# Mutational analysis of a minibinder against type II secretion system protein I

Target, from Candidatus Hamiltonella defensa: MIALSILSLTAVMILEFKENQIRNLSILEEKMQAGWVADNQLALLKLAHSEQKPGPHNGKVMMGKRIWYWRVQLLPEERLLQAIDLDVSLHPDFSVLSASIRTYLSVSDKPNRGNLY

Starting 77-residue minibinder: EPSYVALSVDVDDNVWIADLETEKVYILKDKDLAEKFLSIKEGDTIKETVELEGKKYELIIEKRGGRQKARLQELNN

Predicted complex (target, then binder):
């Protein structure tokens, strides 16, 4: 009677520990995948800008087992720089952001110059 | 030698191909390719012949470790 109760309690504790580890790995994996999406879109955005093409403003990519949504929002120009927010979300309405990066693009006729991310 | 490319699909199902070595960006209106890219599974390799600016390329898309990587290789005889 008592030995069976101890085994049952121990099994529940082990299962809870495993669930917590799986949850932590899922959060880390999601953060990593959002970062990969952001890197991908930043590279594409910067190259489109240097070719003087209008880059895509919204879209999606597959990363991991999920489709990720991204959007580019232009902020008001300031002198020679265009500030841009890149948002990454698992939700097509961007209700929850998994990543958000501000970067800067040159507005002049000259080639693109150093960036902040 | 193959060039690494960044791929993305916009809201109009255009596939954007940004070649990181040549610093060129291509836009390909190809719904079938967009769907393949968005549905690629771990361990898969997709090879597609695409024509970009009058030249033929093989676009190679792989998914390993949850991340897709793509290469663009000009086709020669």
């Amino acid at each position: 009677m008592i030995a069976l109760s101890i085994l049952s309690l121990t099994a529940v504790m082990i299962l809870e520990f495993k669930e917590n580890q799986i949850r932590n790995l899922s959060i880390l994996e999601e953060k990593m995948q959002a970062g990969w999406v952001a890197d991908n879109q930043l590279a594409l955005l910067k190259l489109a800008h240097s070719e003087q093409k209008p880059g895509p403003h919204n879209g999606k990519v597959m990363m991991g087992k999920r489709i990720w949504y991204w959007r580019v929002q232009l902020l008001p120009e300031e002198r020679l720089l265009q500030a841009i927010d890149l948002d990454v979300s698992l939700h097509p309405d961007f209700s929850v952001l998994s990543a958000s990066i501000r970067t800067y693009l040159s507005v002049s006729d000259k080639p693109n110059r150093g960036n902040l991310y | 030698e193959p060039s690494y490319v960044a791929l993305s699909v916009d809201v109009d199902d255009n596939v954007w191909i940004a070649d990181l070595e040549t610093e060129k960006v291509y836009i390909l209106k190809d719904k079938d390719l967009a769907e393949k890219f968005l549905s690629i599974k771990e361990g898969d390799t997709i090879k597609e012949t695409v024509e970009l600016e009058g030249k033929k390329y093989e676009l190679i898309i792989e998914k390993r470790g949850g991340r897709q990587k793509a290469r663009l290789q000009e086709l020669n005889n």

The site combines a helical face of the target (W36, N40, Q41, L44, L47) with a strand (N58 to M63), its flanking loops and nearby W70. The binder's first strand pairs with the target strand, while binder residues W16, A18 and V25 cover the helical face and F37 and L38 meet target V61.

All structures and binding changes here are computed, not measured. Each round mutates the baseline, the best design so far, and mutations are carried forward only where stated. Residues below belong to the binder unless labelled as the target's.

## Round 1: L7H and S8Y

Following L7H and S8Y, predicted binding is sharply reduced, with no reliable pose. In the baseline, the L7 backbone hydrogen-bonds to target N40, and S8 to target Q41 and W70. Tyrosine may be too large for serine's place, though either mutation could be responsible.

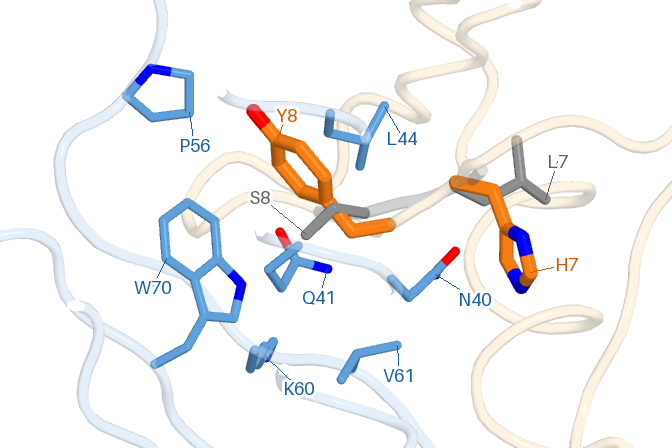
L7H and S8Y near target N40, Q41 and W70, with old side chains gray, new ones orange and target residues blue. In every panel, a dashed line is a polar contact in that particular model; the text follows the consensus of the predictions, so the two can differ.

## Round 2: S8V and R67V

S8V with R67V is expected to weaken the complex greatly, and the binder cannot be placed confidently. Valine lacks the hydroxyl that S8 offers target Q41 and W70, and probably the reach that brings R67 to target W36 and M63.

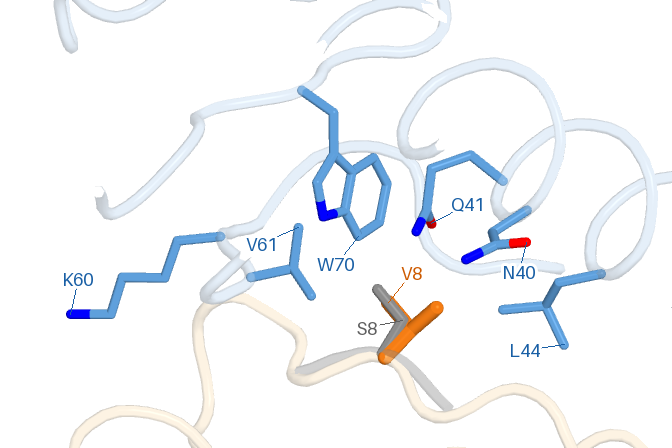
S8V near target Q41 and W70.

## Round 3: S8A and R67Y

Predicted affinity for the S8A/R67Y variant falls steeply, again without a dependable pose. Alanine adds no bulk, which suggests that the serine hydroxyl itself matters, although R67Y confounds the comparison.

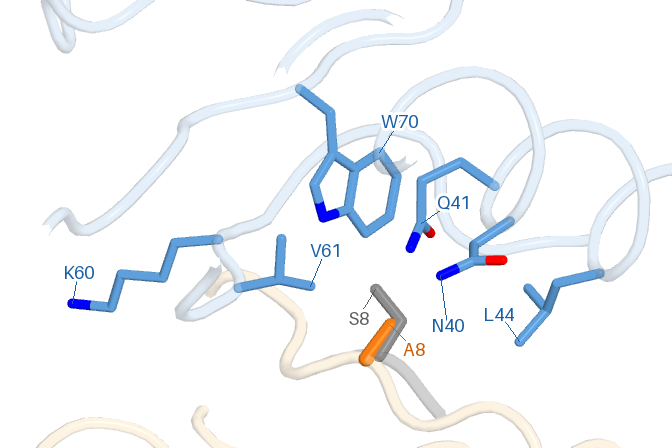
S8A near target Q41 and W70.

## Round 4: A6L and V11E

The A6L/V11E mutant is predicted to bind far more avidly and becomes the baseline. L6 packs against target N40, which alanine only grazed. E11 keeps valine's backbone pairing and packing with target N58 and adds a hydrogen bond to it, while E53 gains a salt bridge to target K53. These gains apparently outweigh the loss of the L7 bond to target N40 and of R67 packing against target M63.

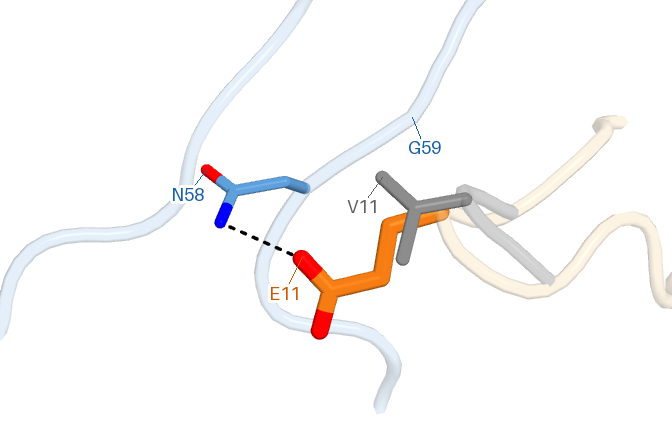
V11E beside target N58 and G59.

## Round 5: V9N and D10E

Following V9N and D10E, modelled binding is greatly reduced and the pose becomes uncertain. In the baseline, V9 pairs with the backbone of target K60, whereas D10 hardly reaches the target. Asparagine favors strands less than valine does and may unsettle this pairing.

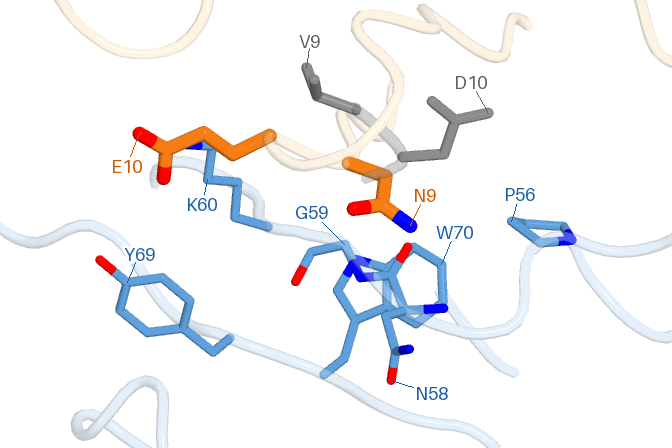
V9N and D10E, laid onto the baseline pose, near target P56, N58 and K60.

## Round 6: L6M and E23Y

L6M with E23Y is expected to weaken the complex. M6 and Y23 preserve packing against target N40 and L47, respectively. Elsewhere, D10 gains contact with target P56, but V25 loses a backbone hydrogen bond to target E51, perhaps reflecting a less favorable seating.

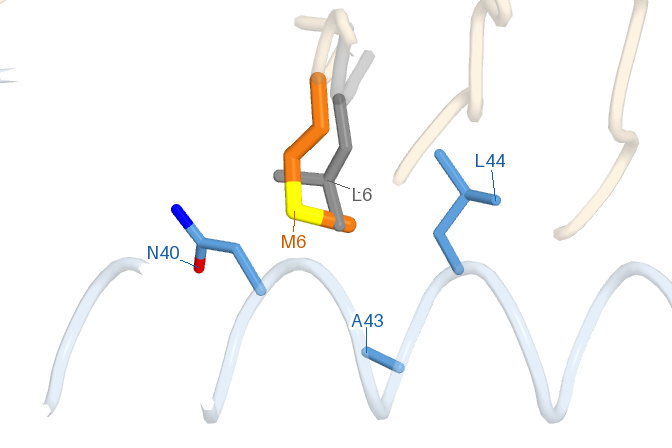
L6M near target N40, A43 and L44.

## Round 7: L20I and G66R

Predicted affinity for the L20I/G66R variant stays about the same. I20 sits more firmly against target L47, and R66 reaches target W36. However, target G64 loses its backbone bond with G66 and its packing with K63, so gains and losses may cancel.

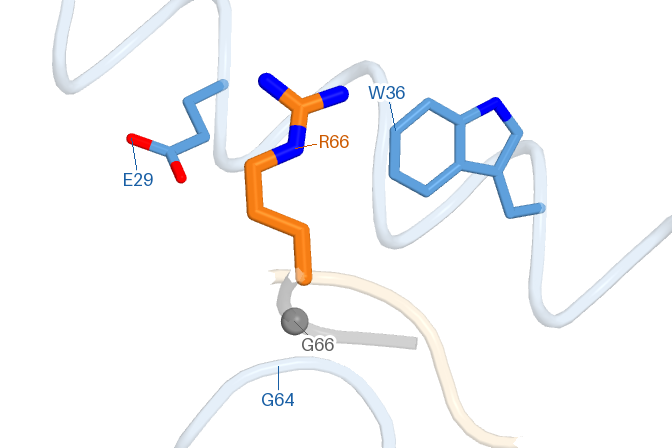
G66R near target W36 and G64.

## Round 8: E11R and Y26L

The E11R/Y26L mutant is predicted to bind less avidly than the baseline. R11 keeps the backbone pairing with target N58 but loses the additional hydrogen bond. Position 26 remains marginal to target K53, whose salt bridge with E53 disappears. Either polar loss could contribute.

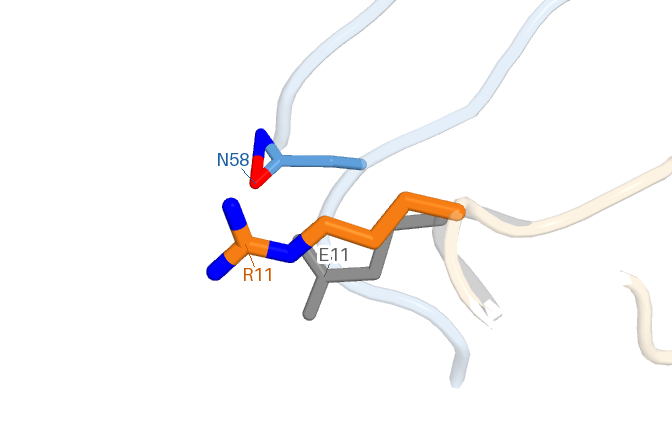
E11R beside target N58.

## Round 9: E11Q and L20F

Following E11Q and L20F, computed binding is essentially unaltered. Q11 hydrogen-bonds to the backbone of target N58, suggesting that a negative charge is dispensable here. F20 gains packing against target A43 and L47, possibly offset as E23 leaves target L47 and K63 stops packing against target G64.

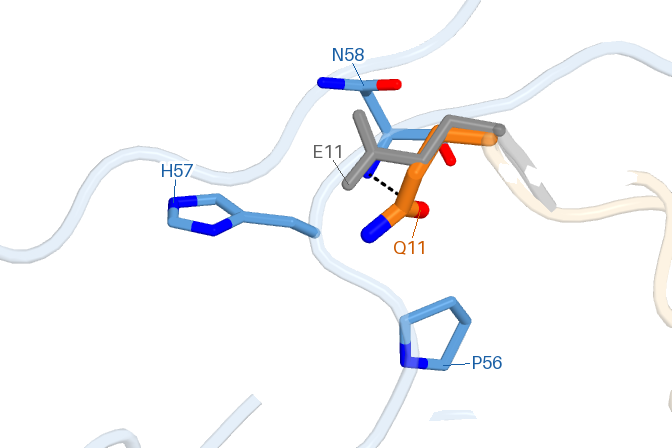
E11Q near target H57 and N58.

## Round 10: W16F and R67V

W16F with R67V is expected to weaken the complex. F16 still meets target L44, G55 and P56, though with a smaller ring, and V67 only brushes target W36. E11 also loses its backbone pairing with target N58. Reduced coverage at either mutated position is a plausible cause.

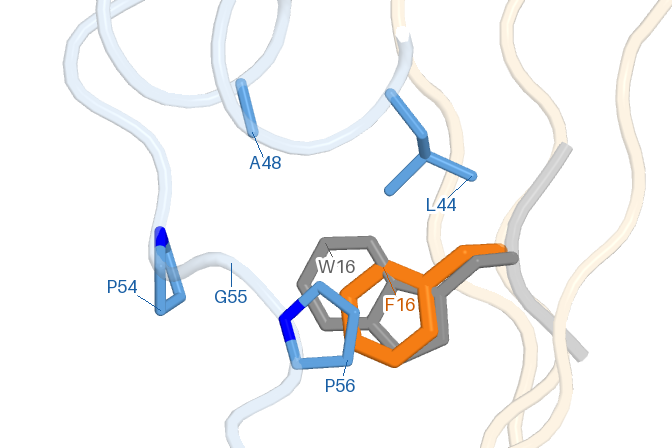
W16F near target L44, G55 and P56.

## Round 11: E23I and R67W

Predicted affinity for the E23I/R67W variant is roughly unchanged. I23 and W67 maintain contact with target L47 and W36, respectively, so position 67 may need reach more than charge. K24 gains a salt bridge to target E51, while K63 loses packing against target G64.

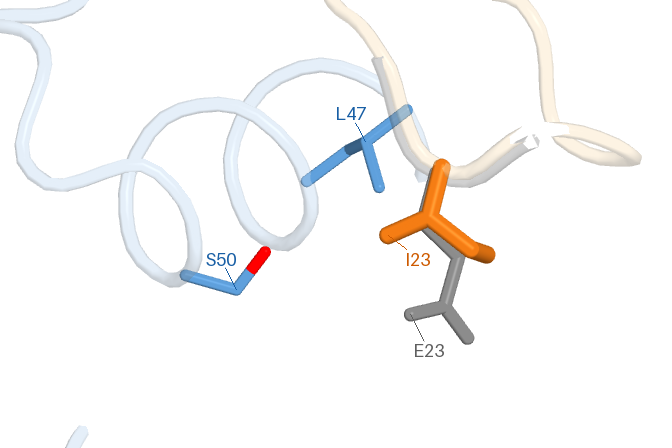
E23I near target L47 and S50.

## Round 12: F37W and L38K

The F37W/L38K mutant is predicted to bind far less avidly, and no trustworthy pose emerges. Both baseline residues rest against target V61, and L38 also against target K60. Tryptophan may crowd this patch, while lysine would bring like charges together.

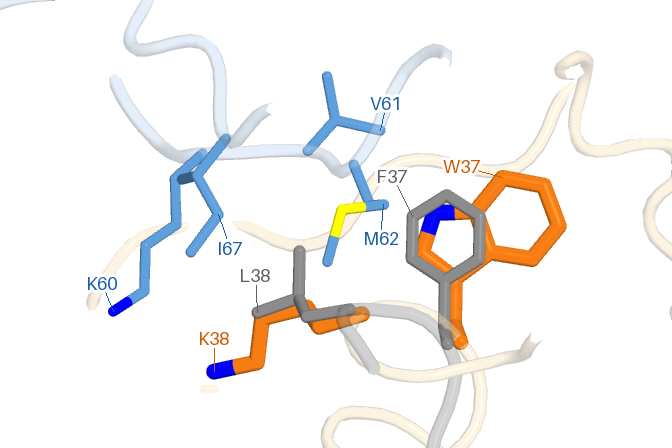
F37W and L38K near target K60, V61 and M62.

## Round 13: E23G and F37Y

Following E23G and F37Y, predicted binding is enhanced, and both join the baseline. Y37 retains packing against target V61, extends it to target M62 and hydrogen-bonds to that residue's backbone. G23 largely gives up contact with target L47. The added hydroxyl is the likelier benefit, but its effect is not isolated.

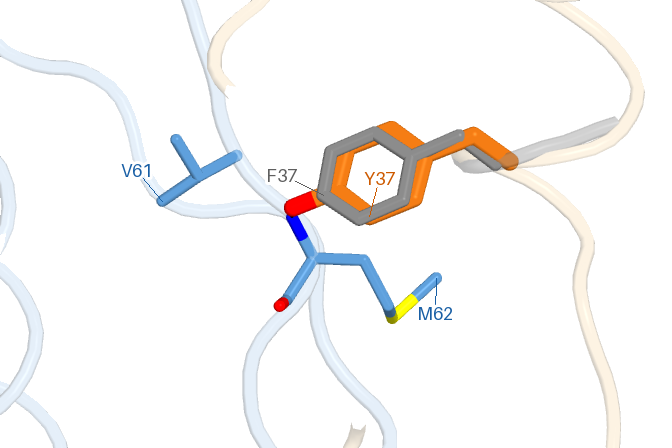
F37Y beside target V61 and M62.

## Round 14: V9S and E11T

V9S with E11T is expected to weaken the complex greatly. The contacts do not explain this: T11 preserves the interactions with target N58, and S9 keeps its backbone pairing while adding hydrogen bonds to target K60 and W70. As with V9N, a polar residue may support the strand less well than valine.

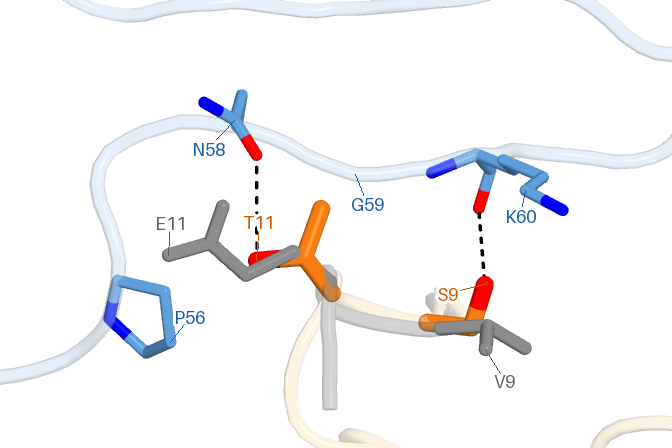
V9S and E11T near target N58 and K60.

## Round 15: L6A and Q68L

Predicted affinity for the L6A/Q68L variant goes down. A6 loses leucine's packing against target N40, a plausible cost of shortening the side chain. L68 keeps glutamine's contact with target M62 but not its hydrogen bond to the target G64 backbone. New packing between L38 and target I67 apparently does not compensate.

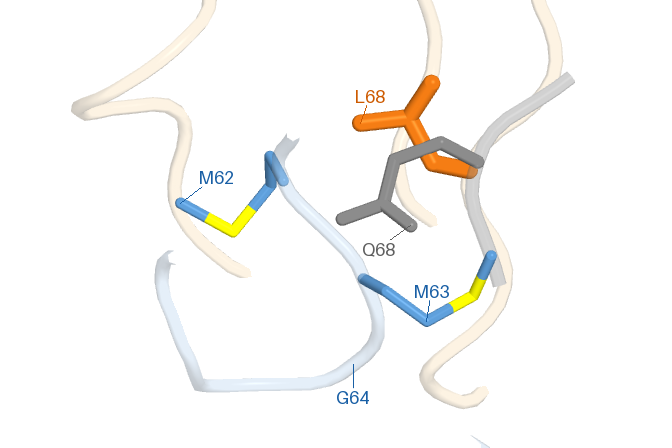
Q68L near target M62 and G64.

## Round 16: L6S and V9W

The L6S/V9W mutant is predicted to bind far less avidly, with no well-defined pose. Serine removes the nonpolar bulk that met target N40, and tryptophan may be too large for the strand pairing at target K60.

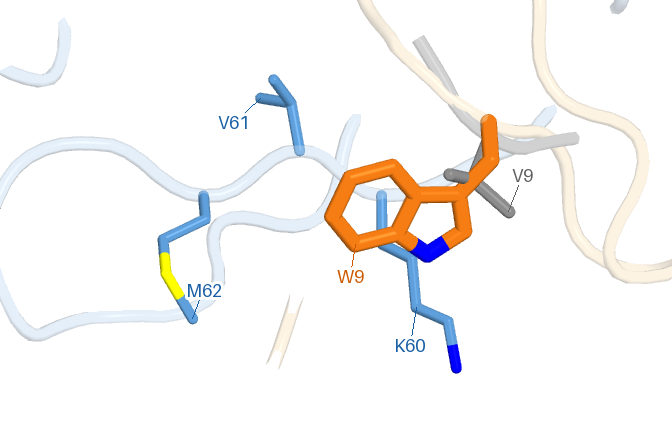
V9W near target K60, V61 and M62.

## Round 17: D10L and W16H

Following D10L and W16H, modelled binding is sharply reduced. Both positions still contact target P56, but the smaller, more polar H16 loses target L44 and G55. Hydrogen bonds from S8 to target Q41 and from E11 to target N58 also disappear. New contacts of L6 with target L44, and of S8 and V9 with target K60, suggest a shifted first strand.

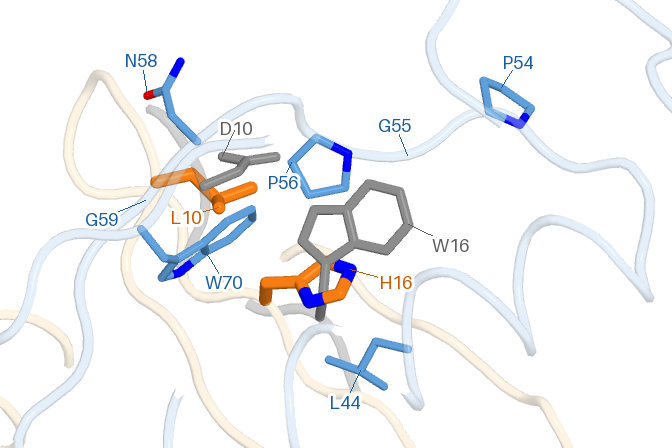
D10L and W16H near target L44, G55 and P56.

## Round 18: E1S and Q68V

E1S with Q68V is expected to strengthen the complex, and both are carried forward. Position 1 has no persistent target contact before or after. V68 keeps packing against target M62 but loses the bond to target G64, so the contacts do not explain the gain. Valine may suit its strand better. That bond appears dispensable, pointing toward L6A as a cost in round 15.

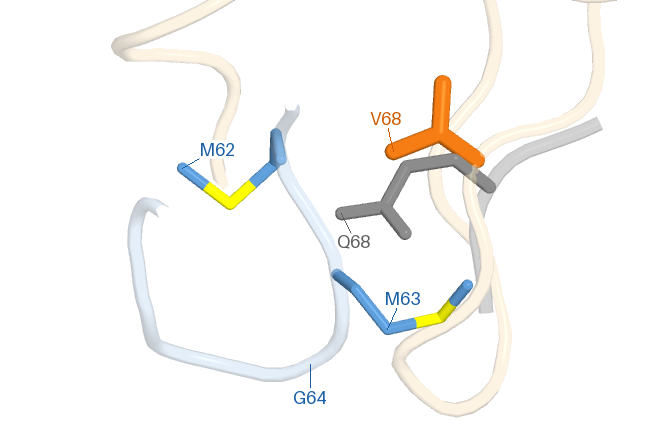
Q68V near target M62 and G64.

## Round 19: D10Q and R67V

Predicted affinity for the D10Q/R67V variant goes down. Q10 still meets target P56, but V67 loses target W36, and E11 loses its hydrogen bonds and packing with target N58. These losses probably outweigh a new salt bridge between D12 and target K60.

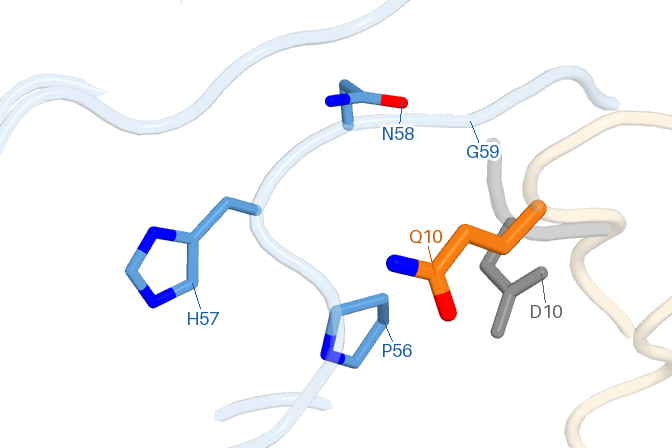
D10Q near target P56 and N58.

## Final design and target preferences

The best design, from round 18: SPSYVLLSVDEDDNVWIADLETGKVYILKDKDLAEKYLSIKEGDTIKETVELEGKKYELIIEKRGGRVKARLQELNN

It carries E1S, A6L, V11E, E23G, F37Y and Q68V, and is predicted to bind far better than the starting design, with a confidently modelled interface.

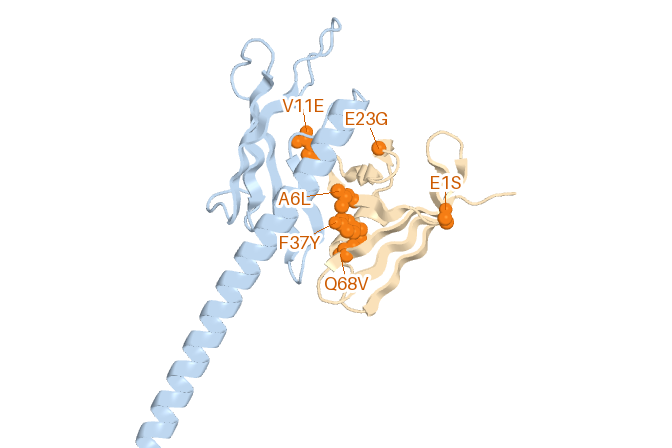
The final complex, with the target pale blue, the binder pale orange and side chains that differ from the start as orange spheres.

Because mutations come in pairs, preferences at single positions are inferences. Along the paired strand, the predictions favor a small hydroxyl at binder position 8 for target Q41 and W70, valine at 9 opposite target K60, and glutamate or glutamine at 11 for target N58.

Around this core, they favor leucine at 6 against target N40, tryptophan at 16 across target L44, G55 and P56, and tyrosine at 37 with leucine at 38 over target K60 to M62. Arginine or tryptophan at 67 reaches target W36, and valine suits 68, while positions 20 and 23 appear more permissive. The predictions disfavor replacing S8, polar or bulky residues at 9, smaller side chains at 6, 16 or 67, and tryptophan at 37 combined with lysine at 38.